Step-by-step mutation of a minibinder against a bacterial anti-sigma factor antagonist

The target is a bacterial anti-sigma factor antagonist.

Target sequence: MNLTTEQHEDVAVVRVHEARMVYPILSDFATIVTGLVQQGQRKVLIDLTPVTYLDSATIGCLMDLYRQISGAGGEVKLSGVQKRVETMLTMTGTQNFIEVHPDADSALASFGA

Starting binder sequence: SLREMLKYIKKKKKKAEKKFKKKLKKVGKKSKKERKEILEEEKEFKKLFKELIKQFEEEIKNQ

Predicted structure:
Amino acid sequence: MNLTTEQHEDVAVVRVHEARMVYPILSDFATIVTGLVQQGQRKVLIDLTPVTYLDSATIGCLMDLYRQISGAGGEVKLSGVQKRVETMLTMTGTQNFIEVHPDADSALASFGA
Amino acid sequence: SLREMLKYIKKKKKKAEKKFKKKLKKVGKKSKKERKEILEEEKEFKKLFKELIKQFEEEIKNQ
Repeated sequence: MNLTTEQHEDVAVVRVHEARMVYPILSDFATIVTGLVQQGQRKVLIDLTPVTYLDSATIGCLMDLYRQISGAGGEVKLSGVQKRVETMLTMTGTQNFIEVHPDADSALASFGA
Repeated sequence: SLREMLKYIKKKKKKAEKKFKKKLKKVGKKSKKERKEILEEEKEFKKLFKELIKQFEEEIKNQ
């Protein structure tokens, strides 16, 4: 399994175990995040620790997740963002919408209420 | 909103274009390797922005 989900208190955590988030991994990712929205999850962490590359479809998927969760009053955060991925997120402006943390523990501590 | 996010992405695209022009001007022709790397990165981001903007425009249309 290249993607895992777990629940940490009231935070749904998706861990990506793939270096490149492109098709077909993106299809599985989209299915998981749609499920989280349908479950009514309000706090979502996406851990990108091993990820070295995202394509445009993946960035779009992250922004859509943000829009849906934030629209419901929730929060979406990223953790473990490597330099190339950080550059892609910064250049596209994604980090203005989705908070980025150095690791999952830091991100989990930052979720409110 | 989709519209606010799209507007912001377009603004970031413009900033990225300026950033690459500045990098290329600074390097000039003194480092063939560095110039080639910057051009390849610029091409990658140009494609990234084009596809991302298209996705958002399509979502807005289907809203």

All structures here are computer models, and each effect on binding comes from a calculation rather than from an experiment.

The first step was E51D, and predicted affinity was essentially unchanged. The binder's E51, in its second helix, had formed a hydrogen bond with the target's S56. Aspartate kept the charge but was one carbon shorter and only grazed that serine, so the bond seemed to contribute little. The starting design remained the baseline, meaning the best design so far, on which the next step was built.

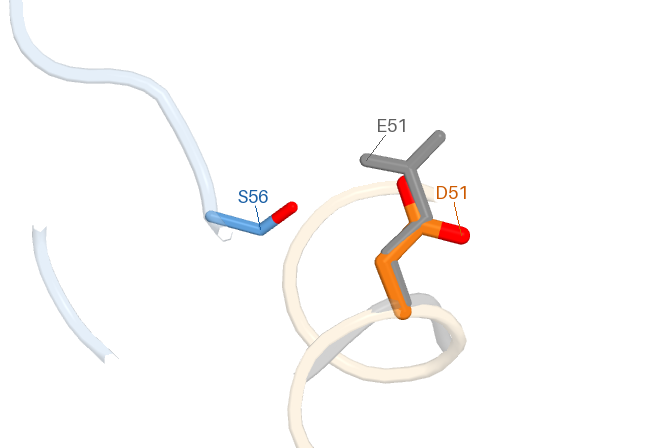
E51D beside the target's S56, with the old side chain in gray, the new one in orange and target residues in blue. Here and below, any dashes link polar atoms that lie close in one sampled model; the text follows the consensus of the predictions, so the two can differ.

Next came Y8L/K47A, which was predicted to weaken binding. Y8, in the binder's first helix, had rested against the target's G93, N96 and F97 and hydrogen-bonded to N96, whereas leucine only brushed T92 and G93. Position 47 had no lasting contact in either form. The binder also slid on the target, gaining contacts around T87, M91 and T92 while its L2 and M5 let go of the target's R67, and M5 left F97. Losing the tyrosine may have loosened that end, although K47A could have contributed. Both mutations were dropped.

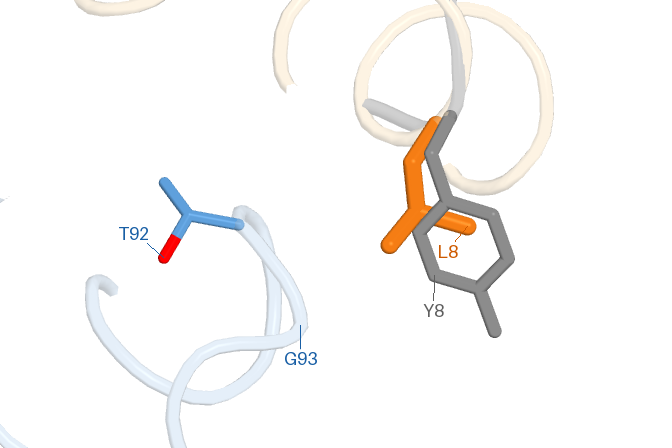
Y8L near the target's T92 and G93, with the old binder superimposed on the new pose.

Y8V/E41F/F56Y made no clear difference to predicted binding and was set aside. Valine at binder position 8 still reached the target's G93 and F97, though not N96. In the second helix, E41 had hardly reached the target's T87, while phenylalanine there leaned on R84. The binder's F56 had sat against the target's M63, but the more polar tyrosine only skimmed it. The binder's I9 also lost M63, and its E4 picked up F97. Gains and losses may have cancelled.

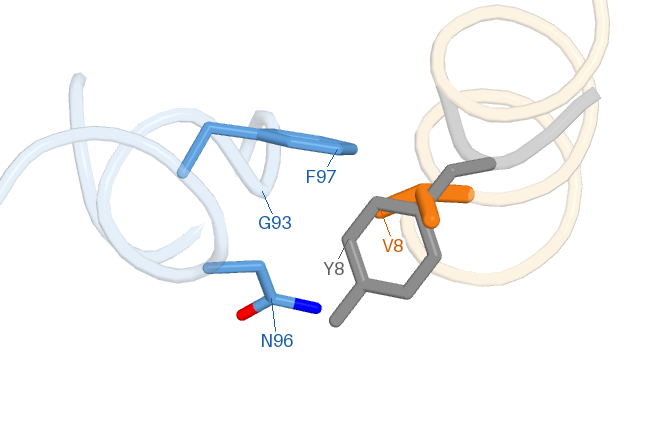
Y8V with the target's G93, N96 and F97.

With E41K alone, predicted affinity was lower. The glutamate's faint contact with the target's T87 disappeared, lysine found no stable partner, and the binder took up a different position. So slight a contact hardly explains the result. One possibility is that a positive charge was unwelcome near the target's R84. The baseline kept E41.

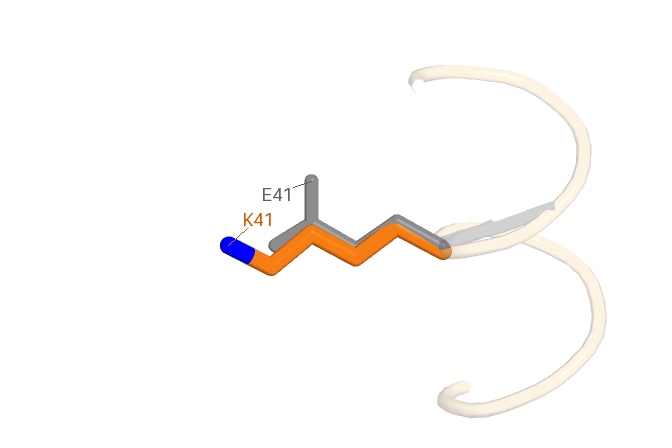
E41K, with the old binder superimposed on the new pose and no target residue near enough to show.

For E44A, the predicted effect was neutral. The binder's E44 had formed a salt bridge with the target's R84, which alanine could scarcely reach. Salt bridges at a protein surface often yield little net benefit because both charges are already well served by water, and that may have applied here. The mutation was not retained.

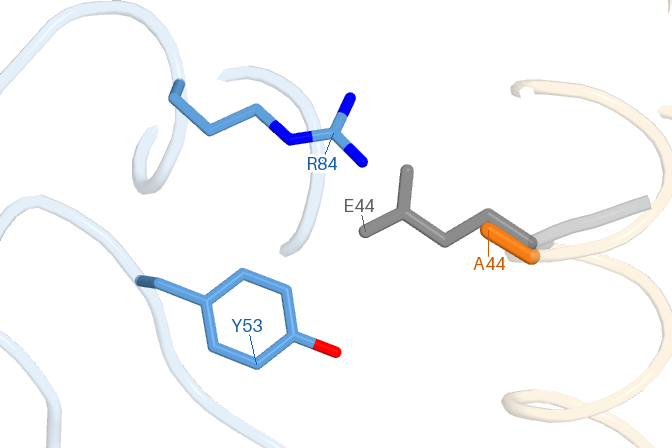
E44A near the target's Y53 and R84.

The following step, E41F/L48I/Q55H, left predicted affinity about where it was. The binder's F41 now lay against the target's T87. L48, further along the same helix, had touched the target's S56, I59 and T92, and isoleucine kept only S56. The binder's Q55 had hydrogen-bonded to that serine, while histidine instead lay against the target's D64 and hydrogen-bonded to it. The binder's E51 also settled more closely on S56. With no net gain, the baseline stood.

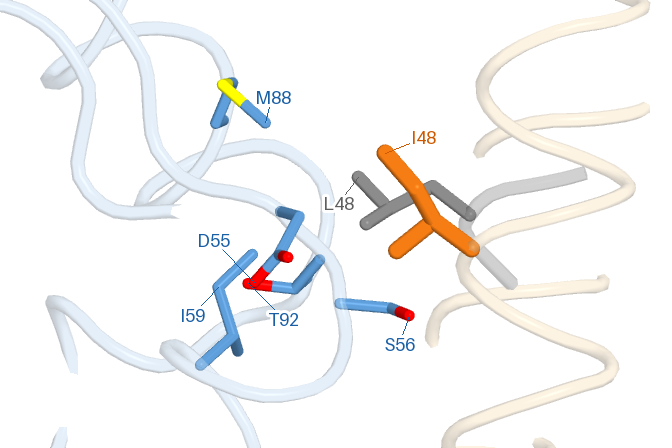
L48I among the target's D55, S56, I59, M88 and T92.

L48I/Q55H, with E41 left in place, was predicted to strengthen binding and became the new baseline. Again the binder's I48 touched only the target's S56, E51 drew against that serine, and H55 bonded to the target's D64. In the first helix, Y8 gained a hydrogen bond to the backbone of the target's G93 while losing some packing against N96. Histidine is a good donor to a carboxylate, which makes it a plausible source of the gain, but the two mutations were never separated. Comparison with the previous step suggested that F41 had been a drawback in this setting.

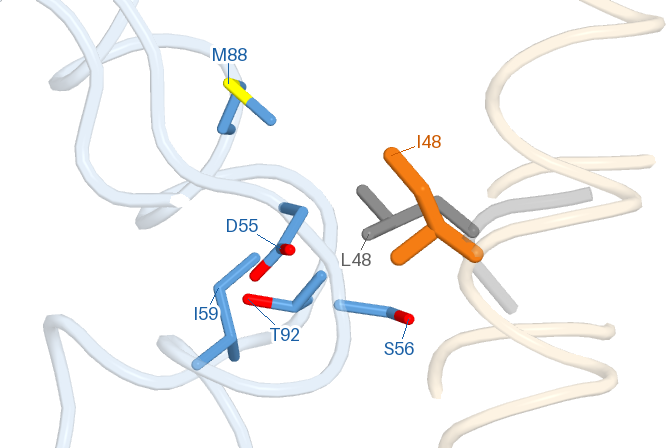
L48I with the target's S56, I59 and T92 and the nearby D55 and M88.

Y8V/E34K/F45M came next, and the predicted effect was positive. The binder's V8 gave up the tyrosine's hydrogen bonds to the target's G93 and N96 but stayed against N96 and F97. Position 34 made no consistent contact before or after. The binder's F45 had spanned the target's T87, M88 and M91, whereas the slimmer, more flexible methionine met only M91. Elsewhere the binder's M5 gained the target's Y66, F49 gained M91, and K19 lost M91. Smaller side chains may have let the helices seat better, though no single mutation could be credited. All three were carried forward.

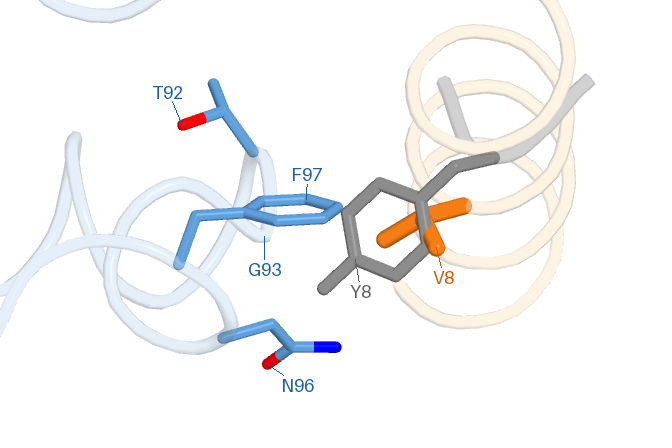
Y8V beside the target's T92, G93, N96 and F97.

I9V/A16V/F20D, all in the binder's first helix, had no appreciable predicted effect. Shortening I9 removed its contact with the target's M63, and aspartate at position 20 lost the phenylalanine's contact with M91. However, V16 reached M91 better than alanine had, and the binder's K12 also came against it, which may have compensated. The binder's E51 eased away from the target's S56. None of these mutations was kept.

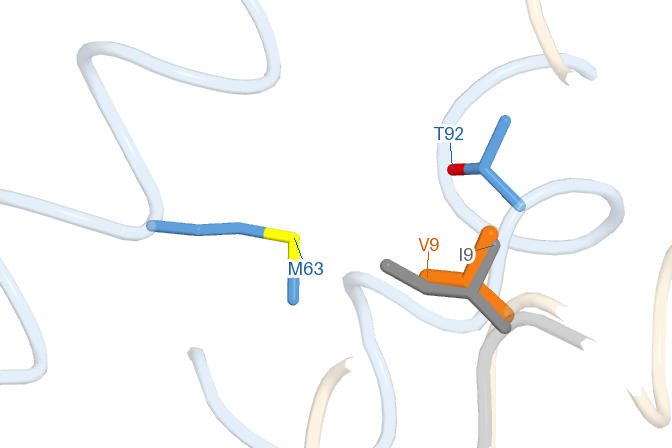
I9V near the target's M63 and T92.

Predicted affinity also held steady with E44V. In this baseline the binder's E44 both hydrogen-bonded to and rested against the target's Y53, besides pairing with R84. Valine kept only the nonpolar contact with Y53. As with alanine, removing the carboxylate cost nothing evident, so these polar interactions appeared dispensable. E44 stayed in the baseline.

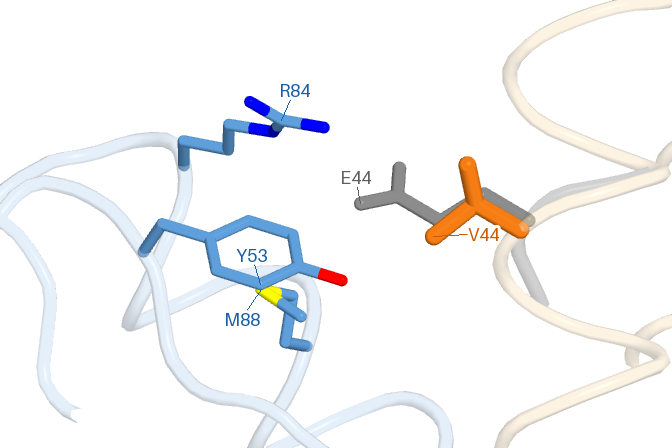
E44V with the target's Y53, R84 and M88.

E41F was then tried by itself, and predicted affinity was higher. Glutamate had only skirted the target's T87 and M91, but the phenylalanine ring nestled against R84, T87, M88 and M91. That stretch of target helix offers methionines, a threonine methyl group and an arginine's aliphatic stem, all suitable neighbors for an aromatic ring. Both earlier designs with F41 had also carried F45, one helical turn away, and the ring had made less contact in them. The switch to M45 had probably made room for it. F41 joined the baseline.

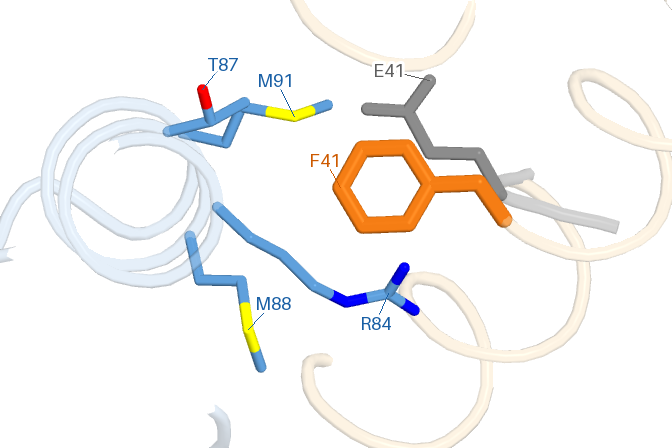
E41F against the target's R84, T87, M88 and M91.

V8I/M45F was predicted to weaken binding greatly and was discarded. The binder's I8 touched the target's F97 just as valine had. The restored F45 reached the target's M88 as well as M91, but the binder's F41 lost both of them. This supported the idea that the two rings competed for one patch, although a contribution from V8I could not be excluded.

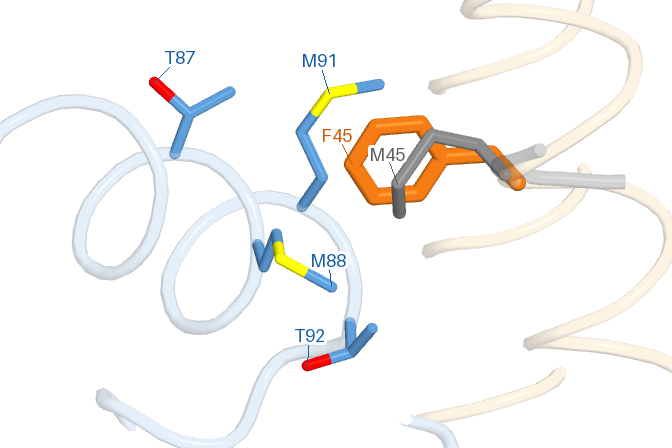
M45F beside the target's T87, M88, M91 and T92.

The predicted effect of K13Q/I38T was negligible. Neither binder position, one in each helix, engaged the target consistently before or after, so there was little at the interface to alter. The baseline was unchanged.

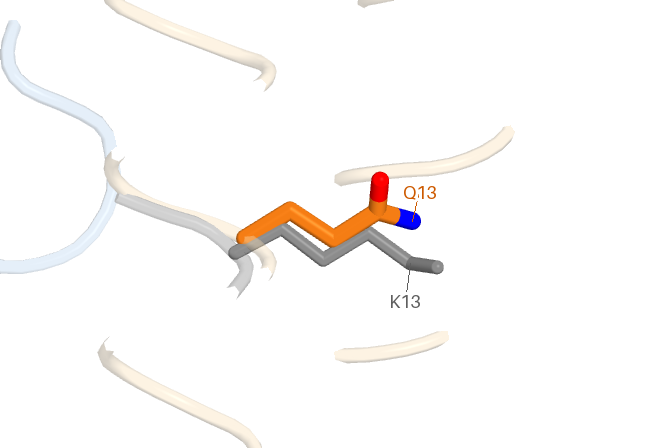
K13Q, with no target residue close enough to show.

For K12E the predicted effect was negative, and lysine was retained. Both side chains at this first-helix position lay against the target's T92 and G93, so the contacts alone did not explain it. Those residues sit where a target helix ends, and backbone carbonyls at a helix's C-terminus generally favor a nearby positive charge. Glutamate may have been electrostatically mismatched there.

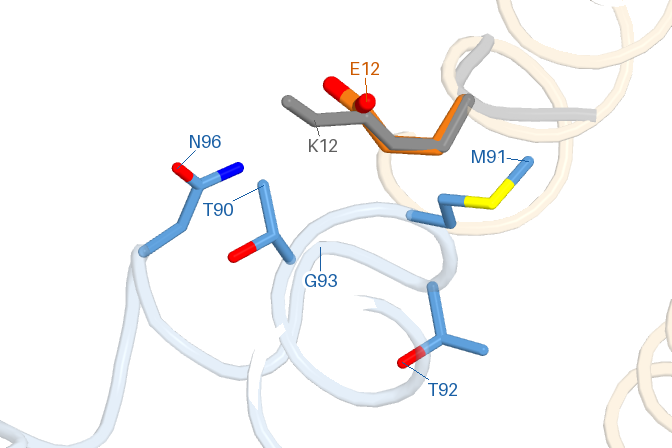
K12E near the target's T90, M91, T92, G93 and N96.

M5L/E51G/F56Y gave lower predicted affinity and was not adopted. The binder's M5 had stretched across the target's M63, Y66, R67 and F97, and the shorter, branched leucine kept only M63 and F97. Glycine at binder position 51 lost the hydrogen bond and close packing with the target's S56, and glycine also tends to destabilize helices. The binder's Y56 gained hydrogen bonds to the target's D64 and G60 backbone but left M63, as did the binder's I9. The new polar bonds apparently did not make up for the combined losses.

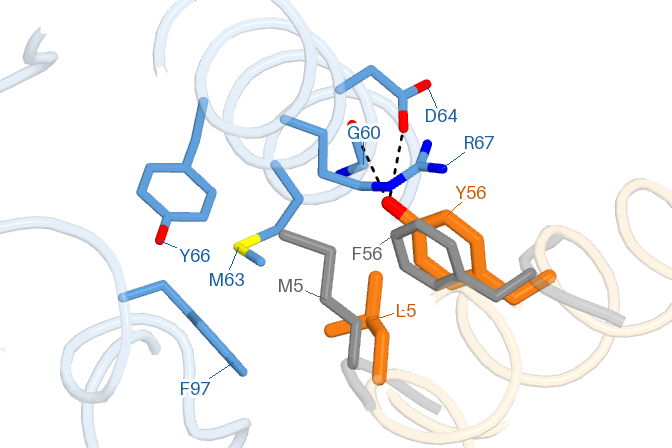
M5L and F56Y with the target's G60, M63, D64, Y66, R67 and F97.

With I9T, predicted binding was much the same. Like valine earlier, threonine at this binder position lost the target's M63 and only just reached T92. That suggested I9's contact mattered little by itself, perhaps because the binder's M5 and F56 also covered M63. The baseline kept isoleucine.

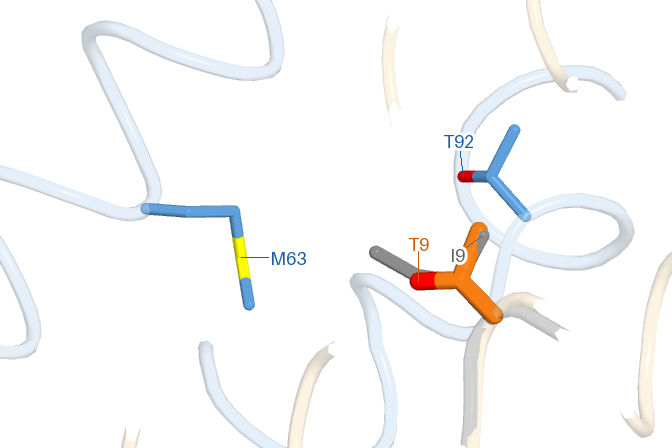
I9T near the target's M63 and T92.

Predicted affinity was far lower for I48M/E51Q/L52F. The binder's M48 extended beyond the target's S56 to D55, I59, M88 and T92. Q51 preserved the glutamate's interactions with S56, and F52 met the same S56, I59 and T92 as leucine had. The only lost contact was between the binder's I9 and the target's M63, which had just proved expendable. The contacts therefore did not account for the drop. The bulkier residues at 48 and 52 may have overfilled the middle of the interface, but neither was tested alone.

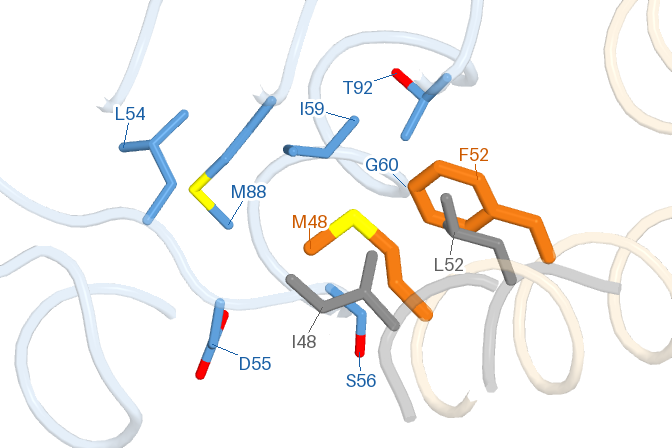
I48M and L52F among the target's L54, D55, S56, I59, G60, M88 and T92.

The best design overall was the baseline reached with E41F alone, which carried Y8V/E34K/E41F/F45M/L48I/Q55H. It was predicted to bind far more strongly than the starting design, and its interface was modelled with confidence.

Final binder sequence: SLREMLKVIKKKKKKAEKKFKKKLKKVGKKSKKKRKEILEFEKEMKKIFKELIKHFEEEIKNQ

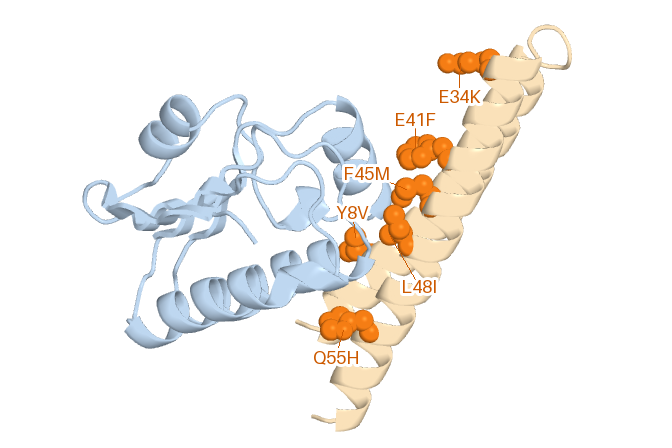
The final complex, with the target in pale blue, the binder in pale orange and side chains that differ from the start as orange spheres.

Taken together, the predictions favored a largely hydrophobic binder face with carefully matched side-chain sizes. The clearest gain came from an aromatic ring at binder position 41, covering the target's R84, T87, M88 and M91, with a flexible methionine beside it at 45. In the middle, they favored the moderately sized I48 and L52 over the target's S56, I59 and T92, with histidine at binder position 55 donating a hydrogen bond to the target's D64. The best model also had the binder's M5 spanning the target's M63, Y66, R67 and F97, a small V8 against F97, F56 against M63, and a positively charged K12 by the target's T92 and G93.

The predictions argued against lysine at binder position 41 and glutamate at 12. Less directly, since these came in combinations, they argued against phenylalanines at both 41 and 45, extra bulk at 48 and 52, and trading nonpolar coverage around the target's M63 for hydrogen bonds. Binder positions 9, 13, 38 and 44 tolerated the substitutions tried, as did 51 with aspartate, so they appeared to offer the most freedom.